Shaping a minibinder against the organic hydroperoxide reductase OsmC/OhrA

The surface this binder covers on the organic hydroperoxide reductase OsmC/OhrA runs from an exposed helix, across a loop, to neighbouring beta strands. It mixes hydrophobic patches with polar side chains and accessible backbone. The binder is a 65-residue miniprotein made of two helices joined by a short loop.

Target sequence: MKHLFRAAVKWTLKQKQEDSTKRFYSKSHQIRIEGKPILDVSAAKAFKGDPELYNPEDLLLSSLVSCHMMSYLYVCSQNGIEVLEYSDEAEATLEVSPDGSGRFVLAHLNPKVKIANANQIELANALHTKANQLCFIANSCNFPVLHHGSCEVLTV

Starting binder: SERESILFIISLYAGGIAHALEQMPRHVRHASEGSKDEVRKAYLKKIKRHADQIASLIEQLEALQ

Every structure and binding outcome here is computed, not measured. Each variant is built on the running best, initially the starting binder, and compared with it. Mutations always refer to the binder.

Q: Does K46Q, in the second helix, make the binder bind the target better?

A: Yes, predicted binding goes up sharply. Lys46 only grazes the target's Asn132, Leu146 and His147, whereas Gln46 rests against Leu146 and hydrogen bonds to the His147 backbone. A neutral amide probably suits this exposed strand better than a long, charged side chain. Elsewhere, target Thr129 trades a hydrogen bond with binder His50 for contacts with binder Leu12 and Tyr13. K46Q joins the running best.

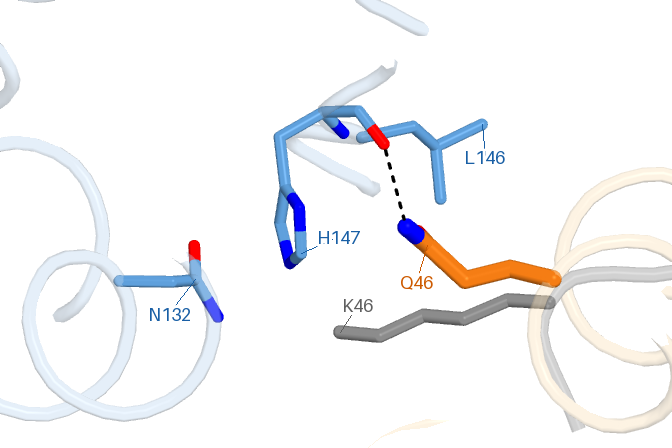
K46Q beside target Asn132, Leu146 and His147, with the old side chain gray, the new one orange and target residues blue. Dashes in these pictures mark polar contacts in a single prediction; only those that persist from model to model count as bonds in the text.

Q: Do I9V and E38D, one in each helix, tend to improve or spoil binding?

A: They tend to spoil it in the prediction. Val9 keeps isoleucine's contact with target Leu123 but loses Glu122, and Asp38 hardly reaches target Val105 and Leu106, where glutamate lies snugly. Each side chain is a carbon smaller, so lost reach at either site could be responsible.

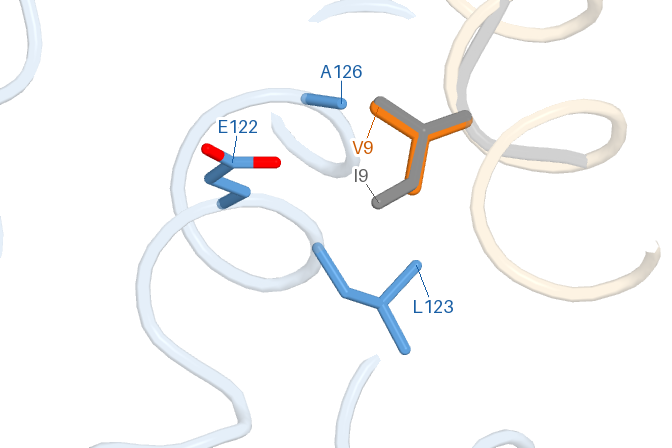
I9V with target Glu122, Leu123 and Ala126.

Q: Would the H19N variant be preferred over the running best?

A: No, the running best is predicted to bind better. Histidine and asparagine both lean on target Gln133 from the first helix, so the contacts do not explain the drop.

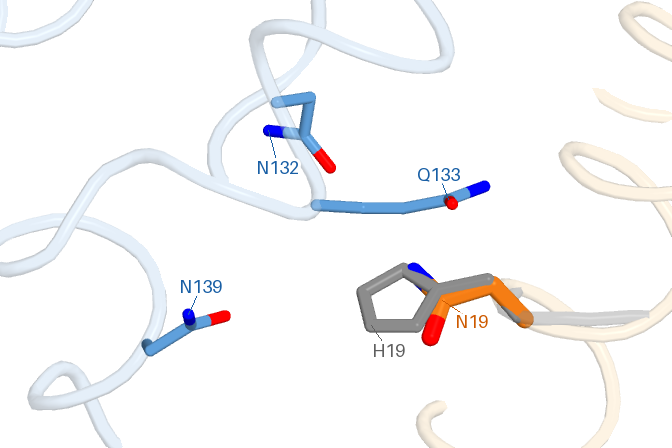
H19N with target Asn132, Gln133 and Asn139.

Q: Do S5R and Q23K, both in the first helix, strengthen binding?

A: Yes, modelled binding goes up. Neither Ser5 nor Gln23 has a lasting contact with the target. Arg5 now brushes target Asn119, and Lys23 donates a hydrogen bond to target Asn139. Long, basic side chains may bridge gaps that the originals cannot, though neither mutation is tested alone. Both are carried forward.

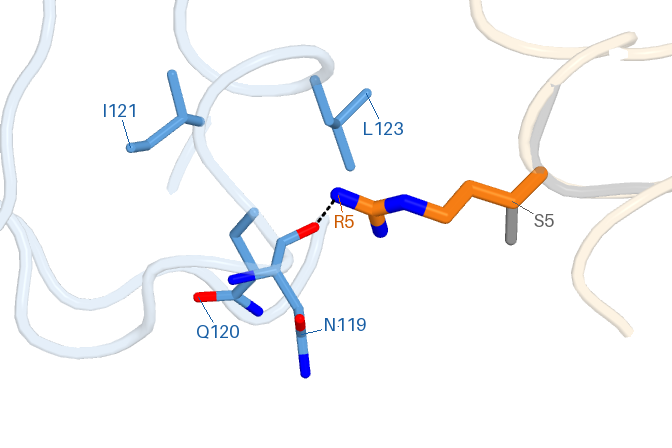
S5R with target Asn119, Gln120, Ile121 and Leu123.

Q: Are S35Q and R49L, in the second helix, likely to help or harm binding?

A: They are predicted to harm it. Gln35 preserves serine's hydrogen bond to target Glu95 and its contact with Val105. Leu49, however, cannot replace arginine's hydrogen bond to target His148 and loses touch with the surface. Binder Gln46 also loses its bond to the target backbone, so weaker polar anchoring along that strand is a plausible cause.

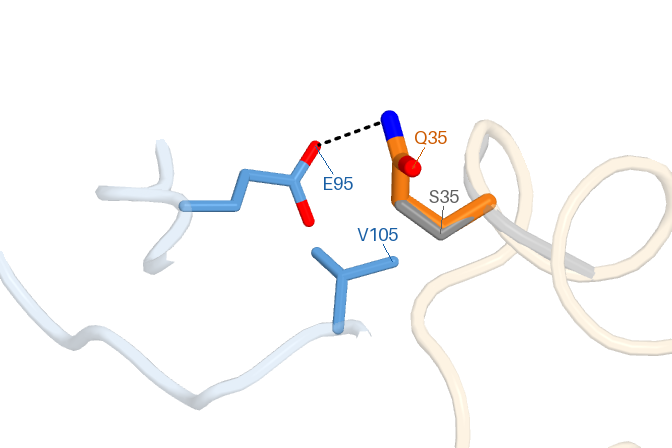
S35Q with target Glu95 and Val105.

Q: Would A42D, in the second helix, be a better choice than the running best?

A: No, the running best is expected to bind far better. Ala42 sits lightly against target Leu106 and Leu146. Asp42 presses on Leu146 and hydrogen bonds to target His108, while binder Glu38 slips off target Val105. The new bond probably cannot repay the cost of crowding a charged group against leucines.

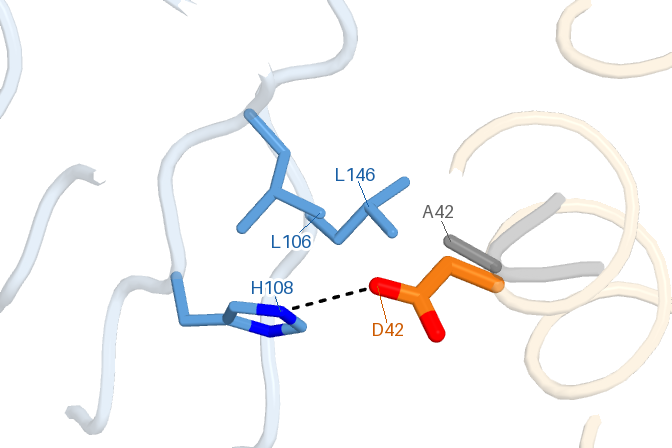
A42D with target Leu106, His108 and Leu146.

Q: Does pairing A42W with L57A, further along the same helix, improve binding?

A: No, predicted binding is far worse. Ala42 and Leu57 make only glancing contacts, the latter with target Glu122, yet the variant cannot be placed reliably on the target. Tryptophan may be too large for position 42, which would fit the aspartate result, but losing Leu57 could also unsettle the binder's own fold.

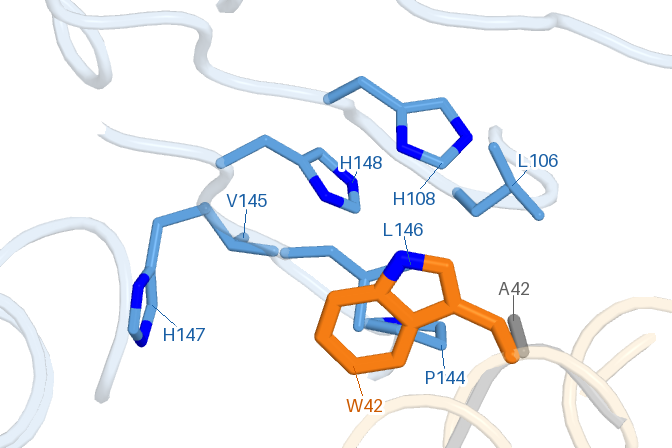
A42W laid onto the earlier design's pose, with target Leu106, His108 and Pro144 through His148.

Q: Do E38M and H50Y, in the second helix, tend to improve or spoil binding?

A: They seem to do neither in the model, so the running best stays. Met38 covers target Val105 and Leu106 as glutamate does, suggesting that charge is not essential here. Tyr50 keeps histidine's contact with target Thr129 and adds packing and a hydrogen bond to His147. Meanwhile, binder Arg49 leaves its bond with target His148 and replaces binder Gln46 at the target's His147 backbone, so gains and losses may cancel.

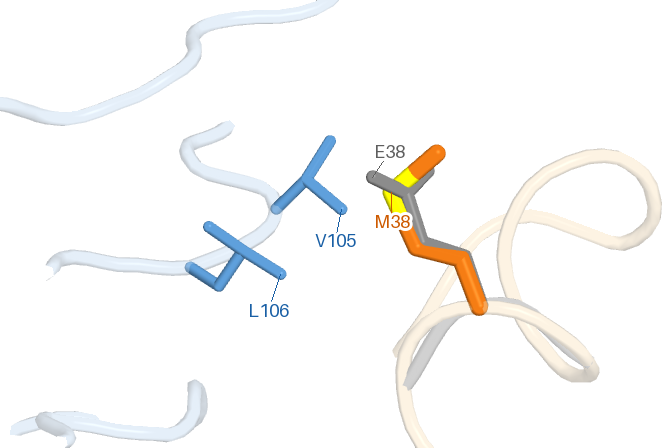
E38M with target Val105 and Leu106.

Q: Would a variant with Y13R and E38A engage the target better than the running best?

A: No, the prediction favors the running best. In the first helix, Tyr13 spans target Ala126 and Thr129, while Arg13 holds only Ala126. Ala38 loses target Val105 and scarcely meets Leu106. Hydrogen bonds from binder Leu12 and Lys23 disappear too. Both mutations thin the packing, and either could account for the decline.

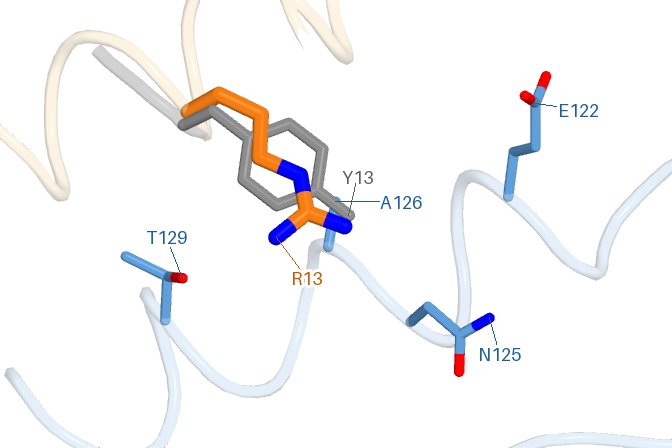
Y13R with target Glu122, Asn125, Ala126 and Thr129.

Q: Does S32N, in the binder's loop, make binding stronger?

A: No, computed binding stays about the same, and serine is retained. Ser32 hydrogen bonds to target Glu95, and Asn32 keeps that link while also bonding to target Ser97 and Arg103. Such polar bonds may gain little because they replace similar bonds to water.

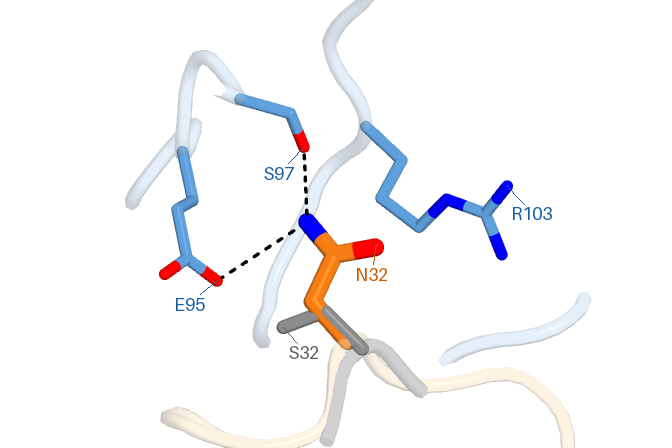
S32N with target Glu95, Ser97 and Arg103.

Q: Do R5M and H19K together help or hurt binding?

A: They are predicted to hurt it. Met5 settles against target Leu123 in place of arginine's light touch on Asn119. Lys19 largely gives up histidine's contact with target Gln133, and hydrogen bonds vanish between binder Gly15 and target Gln133 and between binder Lys23 and target Asn139. Loosening the middle of the first helix may outweigh the new hydrophobic contact.

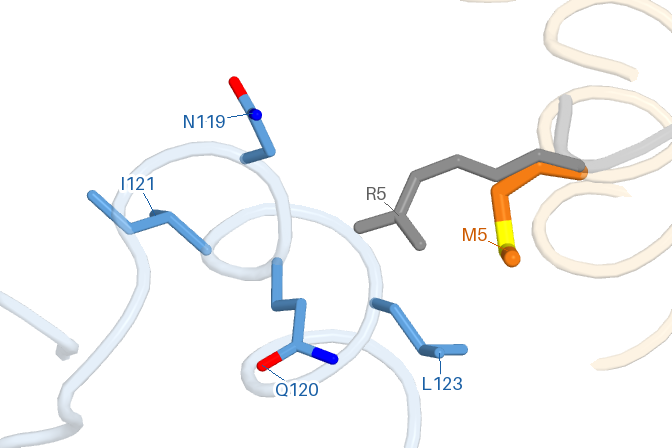
R5M with target Asn119, Gln120, Ile121 and Leu123.

Q: Would Y13W with E38F be preferred over the running best?

A: No, neither design is predicted to bind better, and the mutations are left behind. Trp13 keeps tyrosine's contacts with target Ala126 and Thr129 and extends to Asn125. Phe38 covers target Val105 and Leu106 as glutamate does, though binder Ser35 loses Val105. Both positions appear to accept large rings.

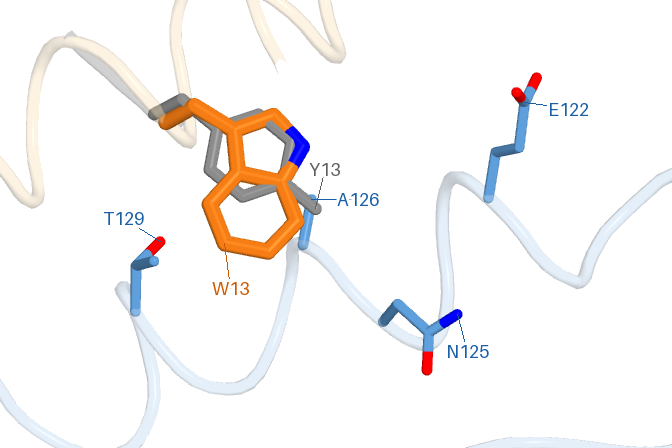
Y13W with target Glu122, Asn125, Ala126 and Thr129.

Q: Do the first-helix neighbours F8H and I9L improve binding?

A: No, the variant binds worse in the model. Phe8 lies against target Leu123, while the more polar His8 only skims it and target Asn79. Leu9 keeps isoleucine's contacts with target Glu122 and Leu123. Poorer hydrophobic cover is a likely factor, but binder Gln60 also loses its hydrogen bond to target Glu122, and the bonds around target His147 rearrange.

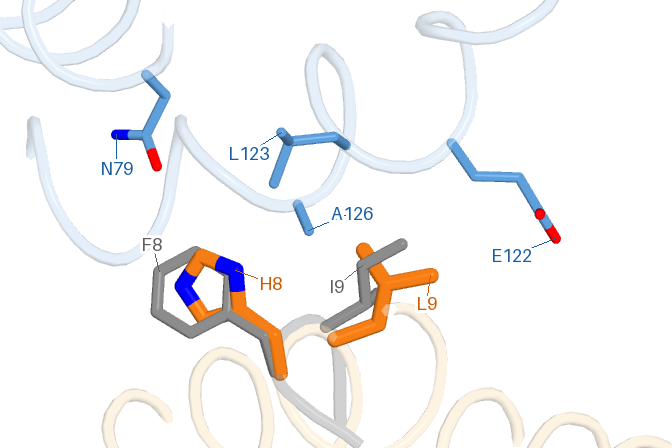
F8H and I9L with target Asn79, Glu122, Leu123 and Ala126.

Q: Does H30R, at the end of the first helix, tend to improve or spoil binding?

A: It spoils predicted binding badly. His30 nestles against target Asn142 while its backbone hydrogen bonds to target Arg103, and Arg30 maintains neither. Binder His27 also loses its hold on target Asn142 and the Cys141 backbone, and binder Lys23 shifts from target Asn139 to nearby backbone. The compact ring seems to seat this end of the helix in a way that arginine cannot.

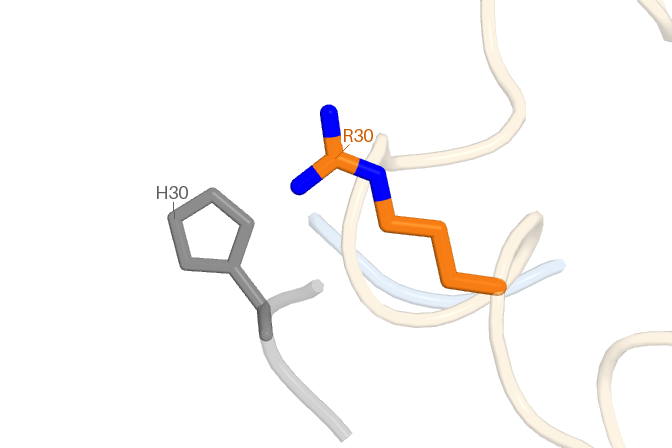
H30R, with the old binder laid onto the new pose and no target residue close enough to be drawn.

Q: Would H19N combined with K23Q be favored over the running best?

A: No, the running best is expected to bind better. Asn19 still meets target Gln133, but returning to Gln23 removes the hydrogen bond to target Asn139, and binder Gln46 loses its bond to the target backbone. H19N is already unfavorable alone, so the share due to K23Q is unclear.

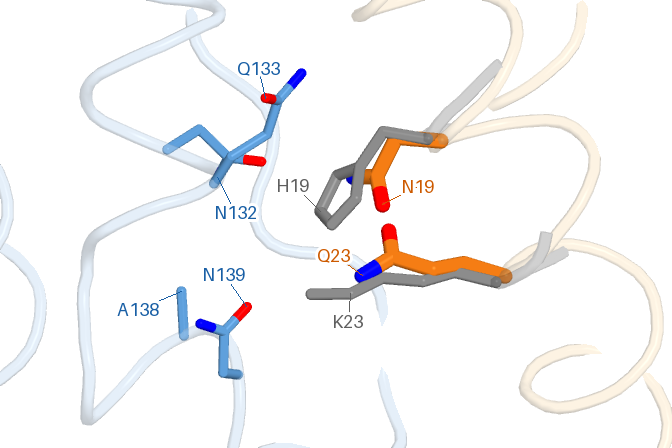
H19N and K23Q with target Asn132, Gln133, Ala138 and Asn139.

Q: Do R5K and Y13R give tighter binding?

A: No, predicted binding weakens. Lys5 hydrogen bonds to the backbone of target Asn119, a residue that arginine only brushes. Arg13 again loses tyrosine's contact with target Thr129, and the bond from binder Leu12 to that threonine goes too. The repeat suggests that position 13 prefers an aromatic ring, although Y13R is not tested alone.

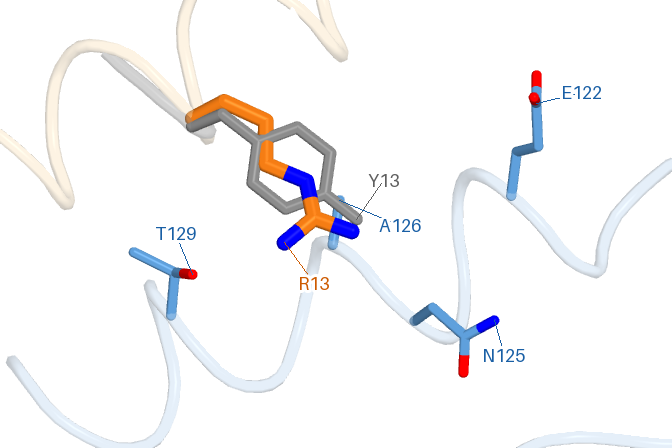
Y13R with target Glu122, Asn125, Ala126 and Thr129.

Q: Are L12V and K23I, in the first helix, likely to improve or spoil binding?

A: They are predicted to spoil it severely. Leu12 reaches target Ala126 and Leu127, and its backbone bonds to Thr129. Val12 keeps Ala126 and meets target Lys130 but loses the rest. Ile23 cannot hydrogen bond to target Asn139, and binder Tyr13, Gly15 and Gln46 lose contacts as well. Both new residues branch close to the backbone, which may also destabilize the helix.

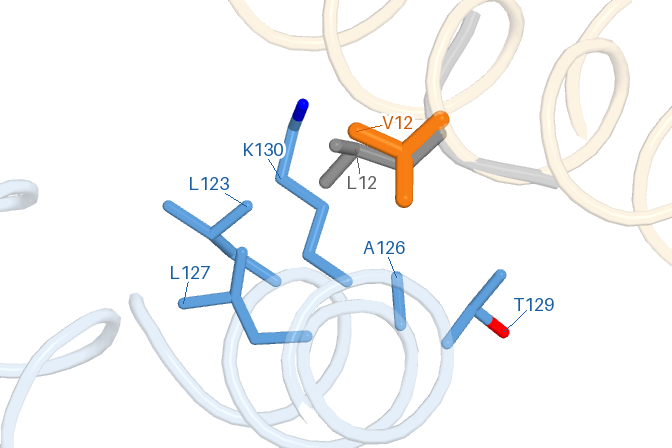
L12V with target Leu123, Ala126, Leu127, Thr129 and Lys130.

Q: Would A20F with H50F, one in each helix, be preferred over the running best?

A: Yes, it is predicted to bind better, and both mutations are kept. Ala20 makes no sustained contact, whereas Phe20 reaches target Asn132 and Leu146. Phe50 retains histidine's contact with target Thr129 and adds His147. The rings plausibly fill space between the target's helix and strand, though their contributions cannot be separated.

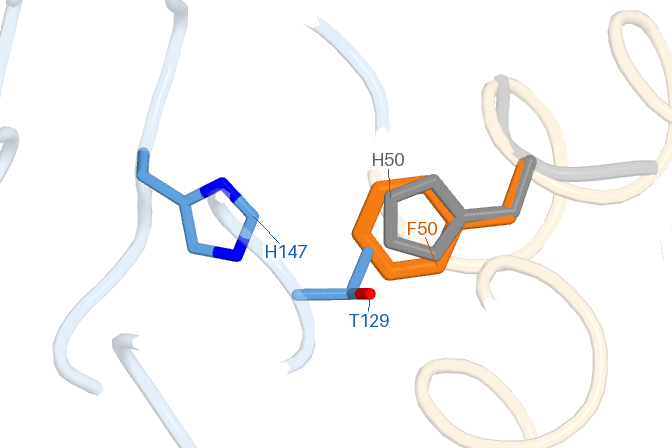
H50F with target Thr129 and His147.

That variant is the best overall. It carries S5R, A20F, Q23K, K46Q and H50F, has a confidently modelled interface, and is predicted to bind far better than the starting binder.

Final binder: SERERILFIISLYAGGIAHFLEKMPRHVRHASEGSKDEVRKAYLKQIKRFADQIASLIEQLEALQ

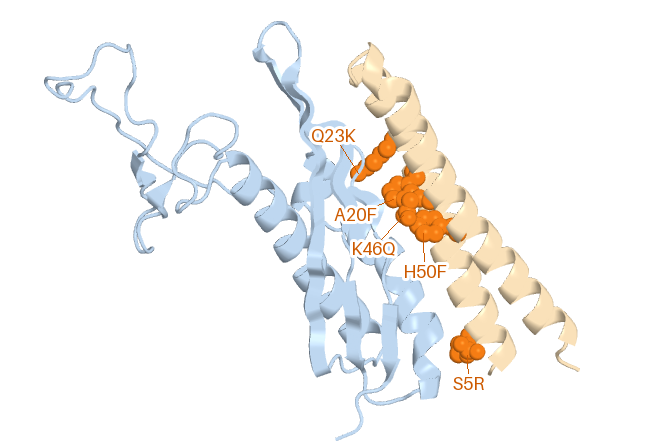
The final complex, with the target pale blue, the binder pale orange and side chains that differ from the start as orange spheres.

Along the target's helix, the predictions favor substantial hydrophobic side chains: binder Phe8 and Ile9 over target Leu123, binder Leu12 against target Ala126 and Leu127, and an aromatic ring at binder position 13. Between that helix and the strands, they favor the pair of phenylalanines at binder positions 20 and 50. Binder position 38 seems to need enough length to cover target Val105 and Leu106, with or without a charge.

The favored polar residues are more particular. The clearest gain is binder Gln46, which bonds to the backbone of target His147. Histidine is preferred to the replacements tried at binder positions 19 and 30, and binder His27 helps hold the target's loop. In the final model, binder Lys23 bonds to target Asn139, binder Arg49 bonds to the target's His147 backbone, and binder Arg5 forms a salt bridge with target Glu122.

The predictions argue against aspartate, and probably bulk, at binder position 42, against arginine at 30 and probably at 13, and against trimming side chains that already reach the target. Extra hydrogen bonds alone do not ensure a predicted gain. The favored designs extend underused positions toward the surface while keeping the existing packing intact.